Client: A lone cysteine sits in a helix at the binding site on my target, the ribosome maturation factor RimP from Bacteroidota.

Target: MQEVKEKIGEWLKPALQDETVFLVEVKVLLNGKKIEVYLDSDAGIGIDQCAVISRQLEKNLDESGLVPENYVIEVSSPGITNPLKVPRQYKKRIGSKLEVWTADGNLVEGELKAATNEGIELEKTIKPIKKKKNEAQPEVKPEKINIEYKNIKKALLQLNW

Starting binder: GYDRPYIRIEVLRDGKPVYAATLEGDELRYAAKDGRLILIARDSRDPDRVDAASVPVDPGAPFVYFEYWIYSPNGRELPPVFVRVPADLPLQ

This is the structural model for those sequences.
């Protein structure tokens, strides 16, 4: 199914040539019986854009023979609880708090300060130590941490609802 | 806002909404059978709470197209989902 994912990505490039909408992820499930396309844009994505992408993909799939005939397509934007997948999602979220699981098994939490094509910069949240009466509190300094995308296993928005 | 999430669904014909449903929940499962789209919504925070609808679709059409929006308990509209399903599809 990896070849099918790559082919779908290639087919969608002309439909995304506007550059305001970008591909986040393609999932091919149930041996091609269910195809999920996740899109996003800096301004958010509307249902009409999803419909256009679905129609283009339907045409390409039907002509290709790569998947079973009775397939499902879902086209949407990732929910705010879904992991971030591509650099452009991180760039959209500068200023948000993230929970980042690194490839070596650490959890890093902090405010996203910068995102490039290679990685991110977090400002780590340092909780004040509960002070005892009559103890001086040391100044708490934010720590900045740079993490390359290749070293990110999973990154989630930290939500407060 | 609402205390509970809900899902607004529009079933399409020729790209235009022809049927609508509103279900309590934030997770949607669907099936298609016998000229109907079967919709089952569940509240992820209260999974025993299930809501359902059966919406007529064109019985001669090989595919069903519908779209839906999930609204969180505070009334926030989540990004829409556009769905294409075969007219004979077991529950997804």

How does this 92-residue minibinder meet it?

Consultant: Binder Phe82 rests against that cysteine, Cys50, while its own strand pairs with the target's strand at Ile73 and Val75. All structures and changes in binding here are predictions, not measurements. Each mutant is built on, and compared with, the best design so far, the incumbent.

Client: Take alanine in place of binder Val50, which has no steady target contact, and threonine in place of Phe82, which touches target Ile47, Cys50, Ala51 and Ser54.

Consultant: Predicted binding is reduced. Threonine keeps the backbone hydrogen bond to target Val75 but loses Ser54. It probably covers the helix less well than a ring, though Ala50 could contribute.

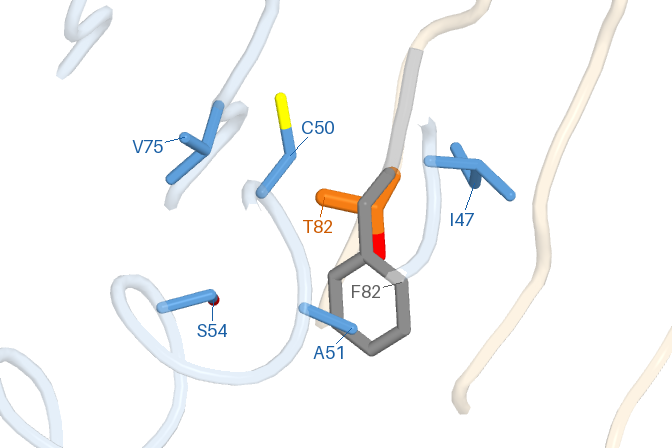
Threonine in place of Phe82 near target Cys50 and Ser54, with the old side chain gray, the new orange and target residues blue. Only one of the repeated predictions is pictured each time, with dashes for its possible hydrogen bonds; the discussion ignores those that don't recur across predictions.

Client: What about leucine in place of Phe82, and tryptophan in place of Val83, which lies against target Glu74?

Consultant: That mutant is far less likely to bind, by the model. No reliable arrangement emerges, so contacts cannot show which replacement is responsible.

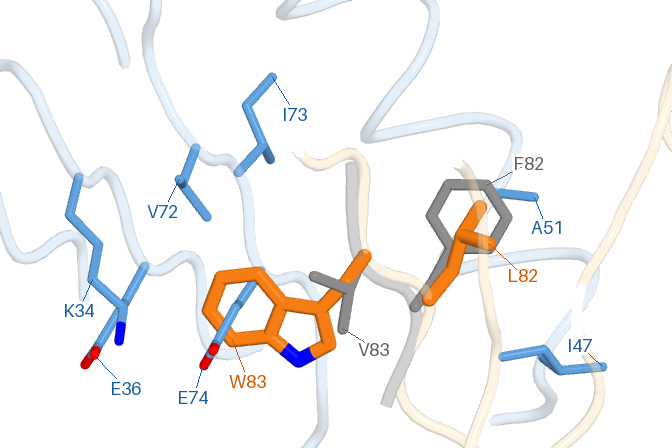
Leucine in place of Phe82 and tryptophan in place of Val83, overlaid on the earlier pose near target Ala51 and Glu74.

Client: Lysine in place of Phe63, which lacks a steady contact, with isoleucine in place of Val85, which touches target Val72?

Consultant: Predicted binding is essentially unchanged. Lys63 forms salt bridges with target Glu58 and Asp62, and Ile85 stays on Val72. Exposed ion pairs may barely repay the water they displace.

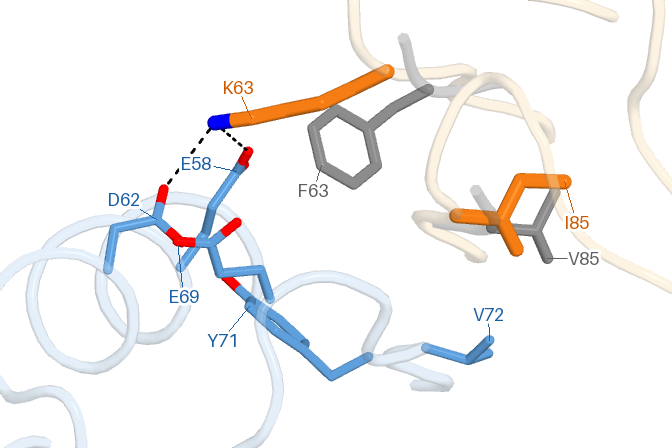
Lysine in place of Phe63 and isoleucine in place of Val85, with target Glu58, Asp62 and Val72.

Client: Consider glutamine in place of both Trp69 and Arg84. The tryptophan touches target Ile47; the arginine forms a salt bridge with Glu58 and contacts Tyr71 and Ile73.

Consultant: The pair is predicted to be damaging. Gln69 leaves Ile47, while Gln84 hydrogen-bonds to target Ser54 and Glu58 but gives up the salt bridge and Tyr71. Either loss could matter.

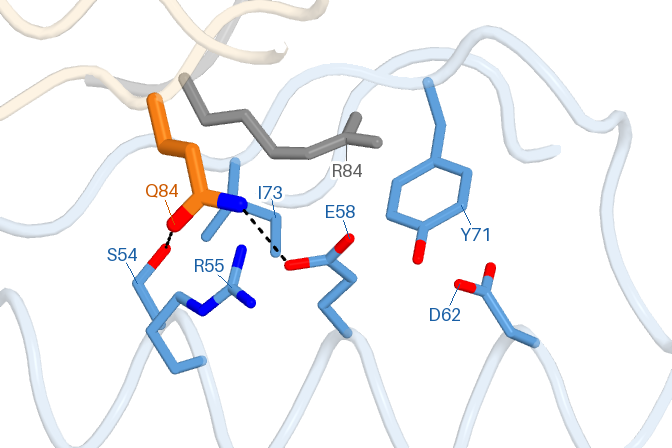
Glutamine in place of Arg84, among target Ser54, Glu58 and Tyr71.

Client: Valine in place of Ala21, which has no stable contact, and glutamine in place of Pro79, which rests on target Ser77?

Consultant: Predicted binding is greatly improved, making this the incumbent. Gln79 hydrogen-bonds to the backbone of Ser77 and lies against target Pro78 and Gly79. Binder Arg45 and Pro73 also reach target Trp161. Glutamine plausibly suits this loop because it can donate a hydrogen bond, unlike proline, though Val21 may help indirectly.

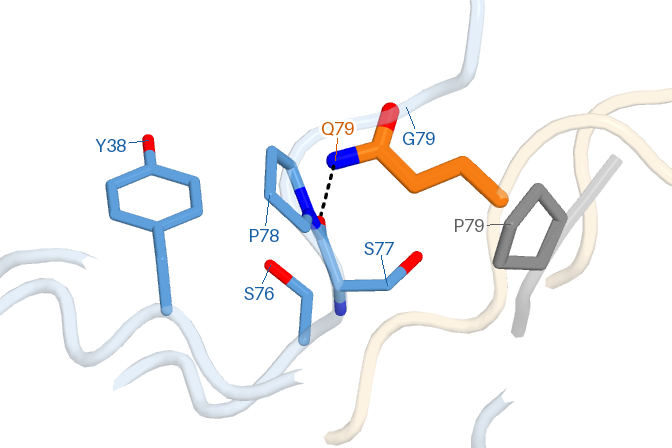
Glutamine in place of Pro79, beside target Ser77, Pro78 and Gly79.

Client: Phenylalanine in place of Tyr65, which hydrogen-bonds to target Glu58, and glutamate in place of Arg84, now bridging Glu58 and Asp62?

Consultant: The model rates binding as far less likely and finds no trustworthy pose. Presumably an acid is repelled by those two carboxylates, and phenylalanine also lacks the hydroxyl that bonded to Glu58.

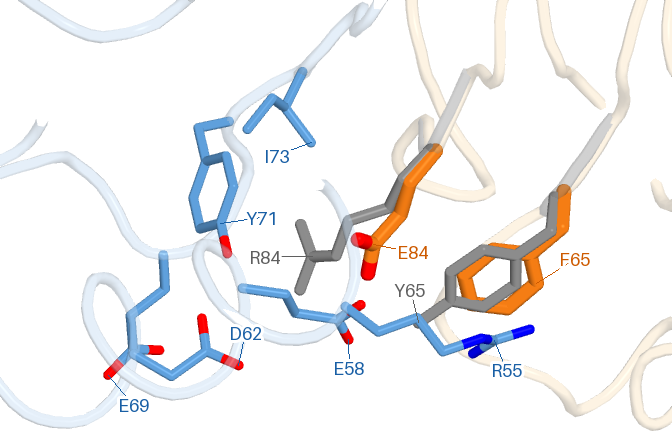
Glutamate in place of Arg84 and phenylalanine in place of Tyr65, overlaid on the earlier pose near target Glu58 and Asp62.

Client: Suppose methionine goes in place of Arg84, and alanine in place of Leu78, which touches target Ile80 and Trp161.

Consultant: It is predicted to bind much more weakly. The binder shifts, Ala78 loses both partners, and Met84 touches Glu58 without a salt bridge. Losing hydrophobic cover and charge pairing together may explain it.

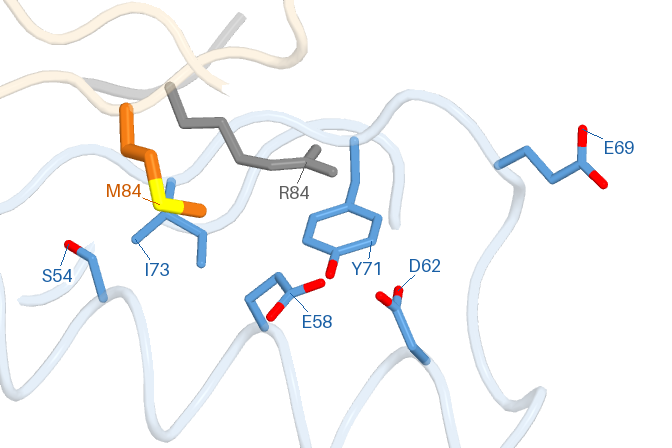
Methionine in place of Arg84, near target Ser54, Glu58 and Ile73.

Client: And asparagine in place of Arg84, with tyrosine in place of Pro73, the loop residue against target Trp161?

Consultant: Predicted binding is sharply reduced, with no dependable pose to inspect. Short, neutral asparagine may serve the acidic patch poorly, or tyrosine may disturb the loop.

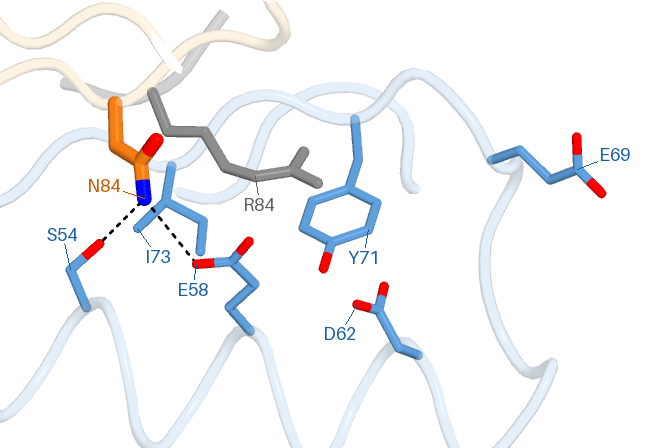
Asparagine in place of Arg84, with target Glu58, Asp62 and Tyr71.

Client: Arginine in place of Tyr65 and lysine in place of Arg84, both contacts of target Glu58?

Consultant: These are predicted to be tolerated, without gain, so the incumbent stays. Lys84 keeps contact with target Tyr71 and Ile73, while Arg65 takes over the Glu58 salt bridge, albeit near positive target Arg55. The bridge can apparently come from either position.

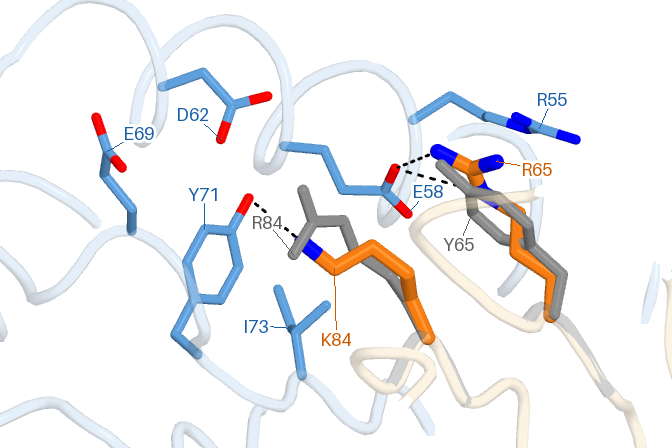
Lysine in place of Arg84 and arginine in place of Tyr65, around target Arg55, Glu58 and Tyr71.

Client: How about arginine in place of Glu67, which touches target Ile47, and valine in place of Ile70, which makes no lasting contact?

Consultant: This mutant is predicted to bind more tightly and becomes the incumbent. Arg67 still lies on Ile47; binder Arg45 gains target Leu159, and binder Pro80 gains a backbone hydrogen bond with Ser77. Removing an acid near target Asp48 may help, but Val70's share is unknown.

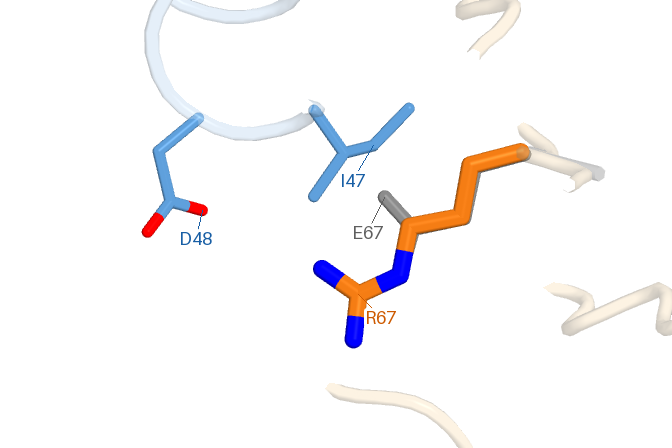
Arginine in place of Glu67, by target Ile47 and Asp48.

Client: Lysine in place of Pro73, on target Trp161, and leucine in place of Val85, on target Val72?

Consultant: By the model, binding is less likely. Leu85 retains Val72, but Lys73 only grazes Trp161, and both newly gained contacts disappear. Proline's rigid ring may suit the tryptophan better than a flexible chain.

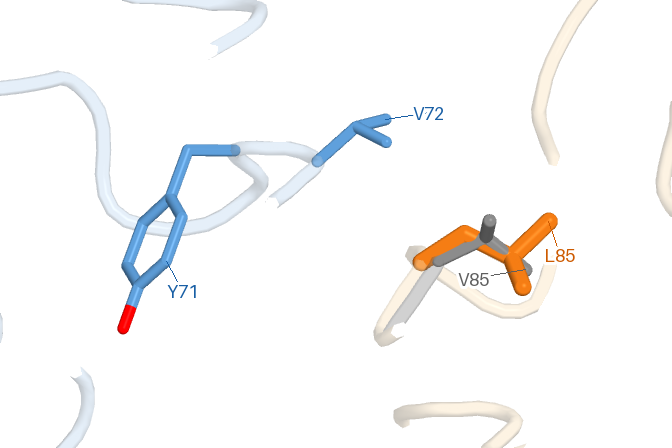
Leucine in place of Val85, beside target Tyr71 and Val72.

Client: Phenylalanine in place of that same Pro73, plus tryptophan in place of Val81, which touches target Ser76?

Consultant: Together they are predicted to be very damaging. Trp81 adds target Tyr38 and Glu74, yet Phe73 leaves Trp161 and binder Arg45 loses its hold nearby. The extra bulk seemingly cannot make up for releasing the target's tail, and may itself crowd the strand.

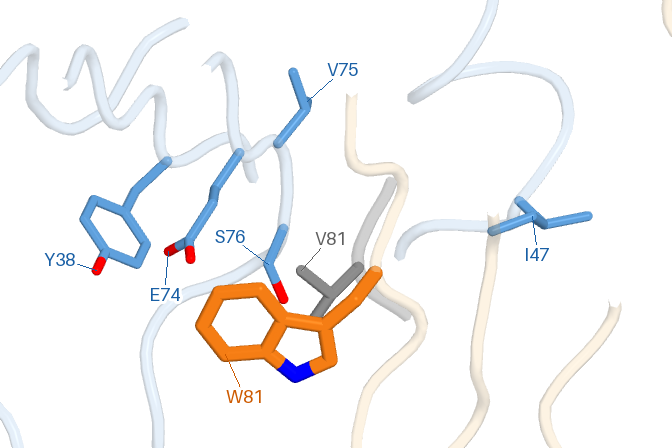
Tryptophan in place of Val81, against target Tyr38, Glu74 and Ser76.

Client: Glutamate in place of Tyr65, which touches target Arg55 and Glu58, and lysine in place of Arg67, on Ile47?

Consultant: Predicted binding is reduced. Glu65 forms a salt bridge with Arg55, and Lys67 with target Asp48, but Glu65 also sits near Glu58. That repulsion, and Arg45's lost contacts, may outweigh the new bridges.

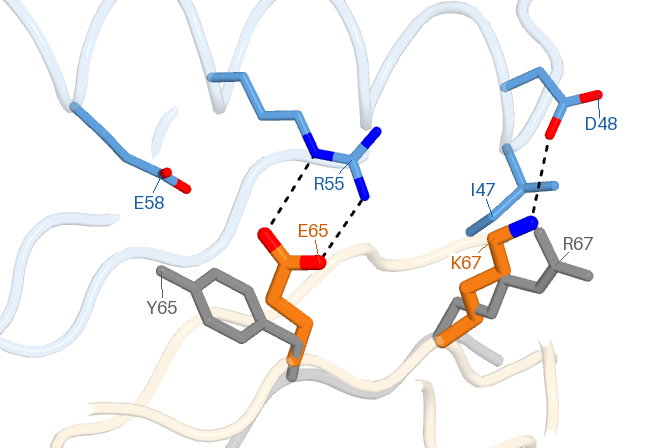
Glutamate in place of Tyr65 and lysine in place of Arg67, with target Asp48, Arg55 and Glu58.

Client: Histidine in place of Leu78, on target Ile80 and Trp161, with arginine in place of Phe82, on Cys50, Ala51 and Ser54?

Consultant: Expect much weaker binding. The pose moves, His78 makes no steady contact, and Arg82 loses Ser54. Both patches probably prefer substantial nonpolar side chains.

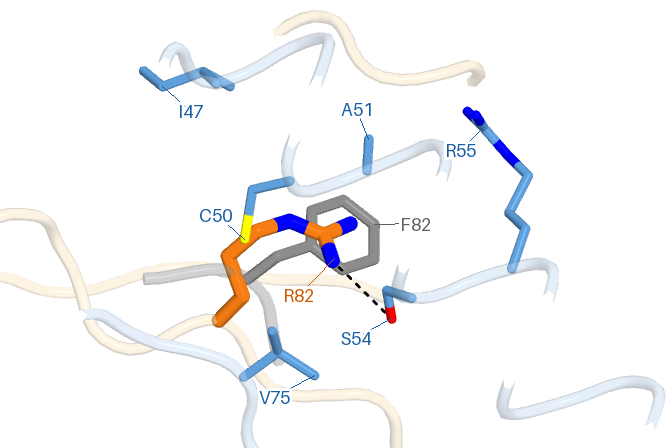
Arginine in place of Phe82, near target Cys50, Ala51 and Ser54.

Client: Take lysine in place of Arg45, which touches target Leu159 and bonds to Trp161's backbone, and glutamate in place of Gln79, which bonds to Ser77's backbone.

Consultant: Predicted binding is greatly reduced. Lys45 scarcely reaches Trp161, and Glu79 keeps only target Gly79. Both hydrogen bonds vanish, perhaps because lysine is shorter and charged glutamate cannot donate one.

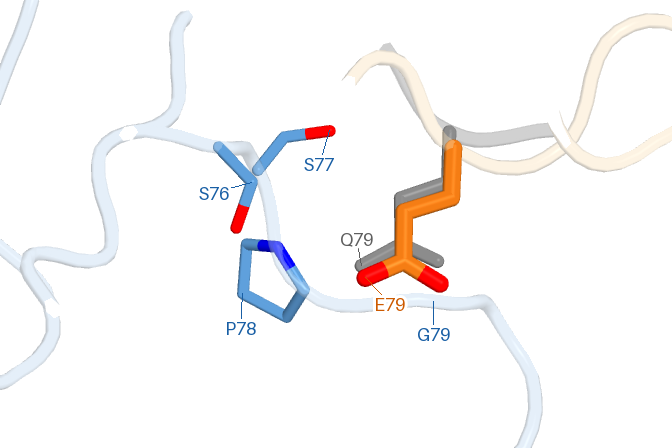
Glutamate in place of Gln79, along target Ser77, Pro78 and Gly79.

Client: Tyrosine in place of Phe63, which skims target Glu69, Asn70 and Tyr71, and valine in place of Leu89, on Val72?

Consultant: Predicted binding stays about level. Tyr63 just brushes Glu69, and Val89 loosens from Val72, which binder Gln92 now touches. These positions appear peripheral.

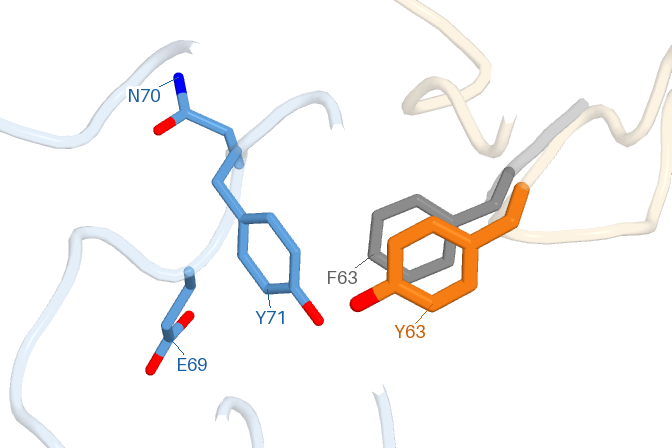
Tyrosine in place of Phe63, near target Glu69, Asn70 and Tyr71.

Client: Leucine in place of both Arg67 and Trp69, which share target Ile47?

Consultant: Both are predicted to be tolerated, leaving the incumbent in place. Each leucine touches Ile47, suggesting that hydrocarbon contact suffices without a positive charge or aromatic ring.

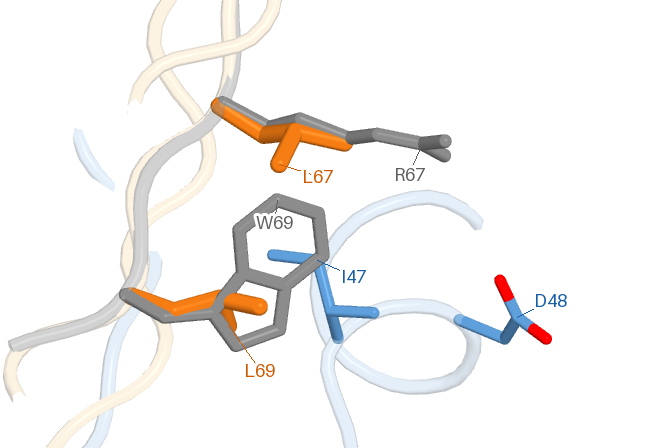
Leucine in place of Arg67 and Trp69, by target Ile47 and Asp48.

Client: Which design is best overall?

Consultant: The one carrying Val21, Arg67, Val70 and Gln79, predicted to bind far more tightly than the start, with a confidently modelled interface.

Final binder: GYDRPYIRIEVLRDGKPVYAVTLEGDELRYAAKDGRLILIARDSRDPDRVDAASVPVDPGAPFVYFRYWVYSPNGRELQPVFVRVPADLPLQ

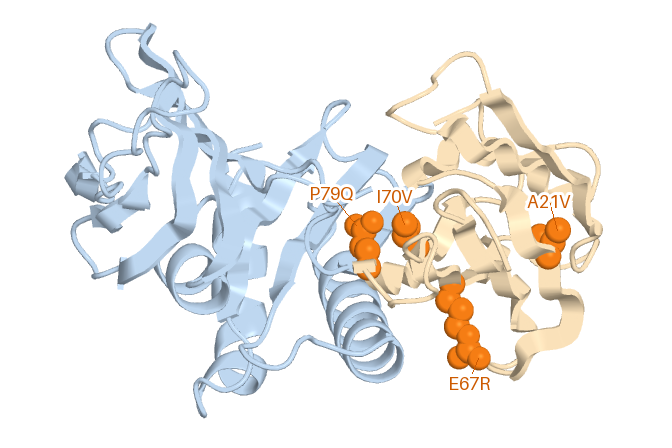
The final complex, with the target pale blue, the binder pale orange and changed side chains as orange spheres.

Client: So what does this target want?

Consultant: The predictions favor a binder strand paired with target Ile73, Val75 and Ser77. Along it, they favor leucine at 78 against Ile80 and Trp161, glutamine at 79 for the target's loop, phenylalanine at 82 on the helix, and a long, positive side chain at 84 near Glu58. Binder Tyr65 supports that acidic patch, Arg45 and Pro73 hold the target's tail, and positions 67 and 69 supply hydrocarbon for Ile47.

They disfavor acids at binder positions 65, 79 and 84, neutral replacements at 84, small or polar ones at 78 and 82, tryptophan at 81 or 83, and losing Pro73. Because replacements come in pairs, each preference is an inference.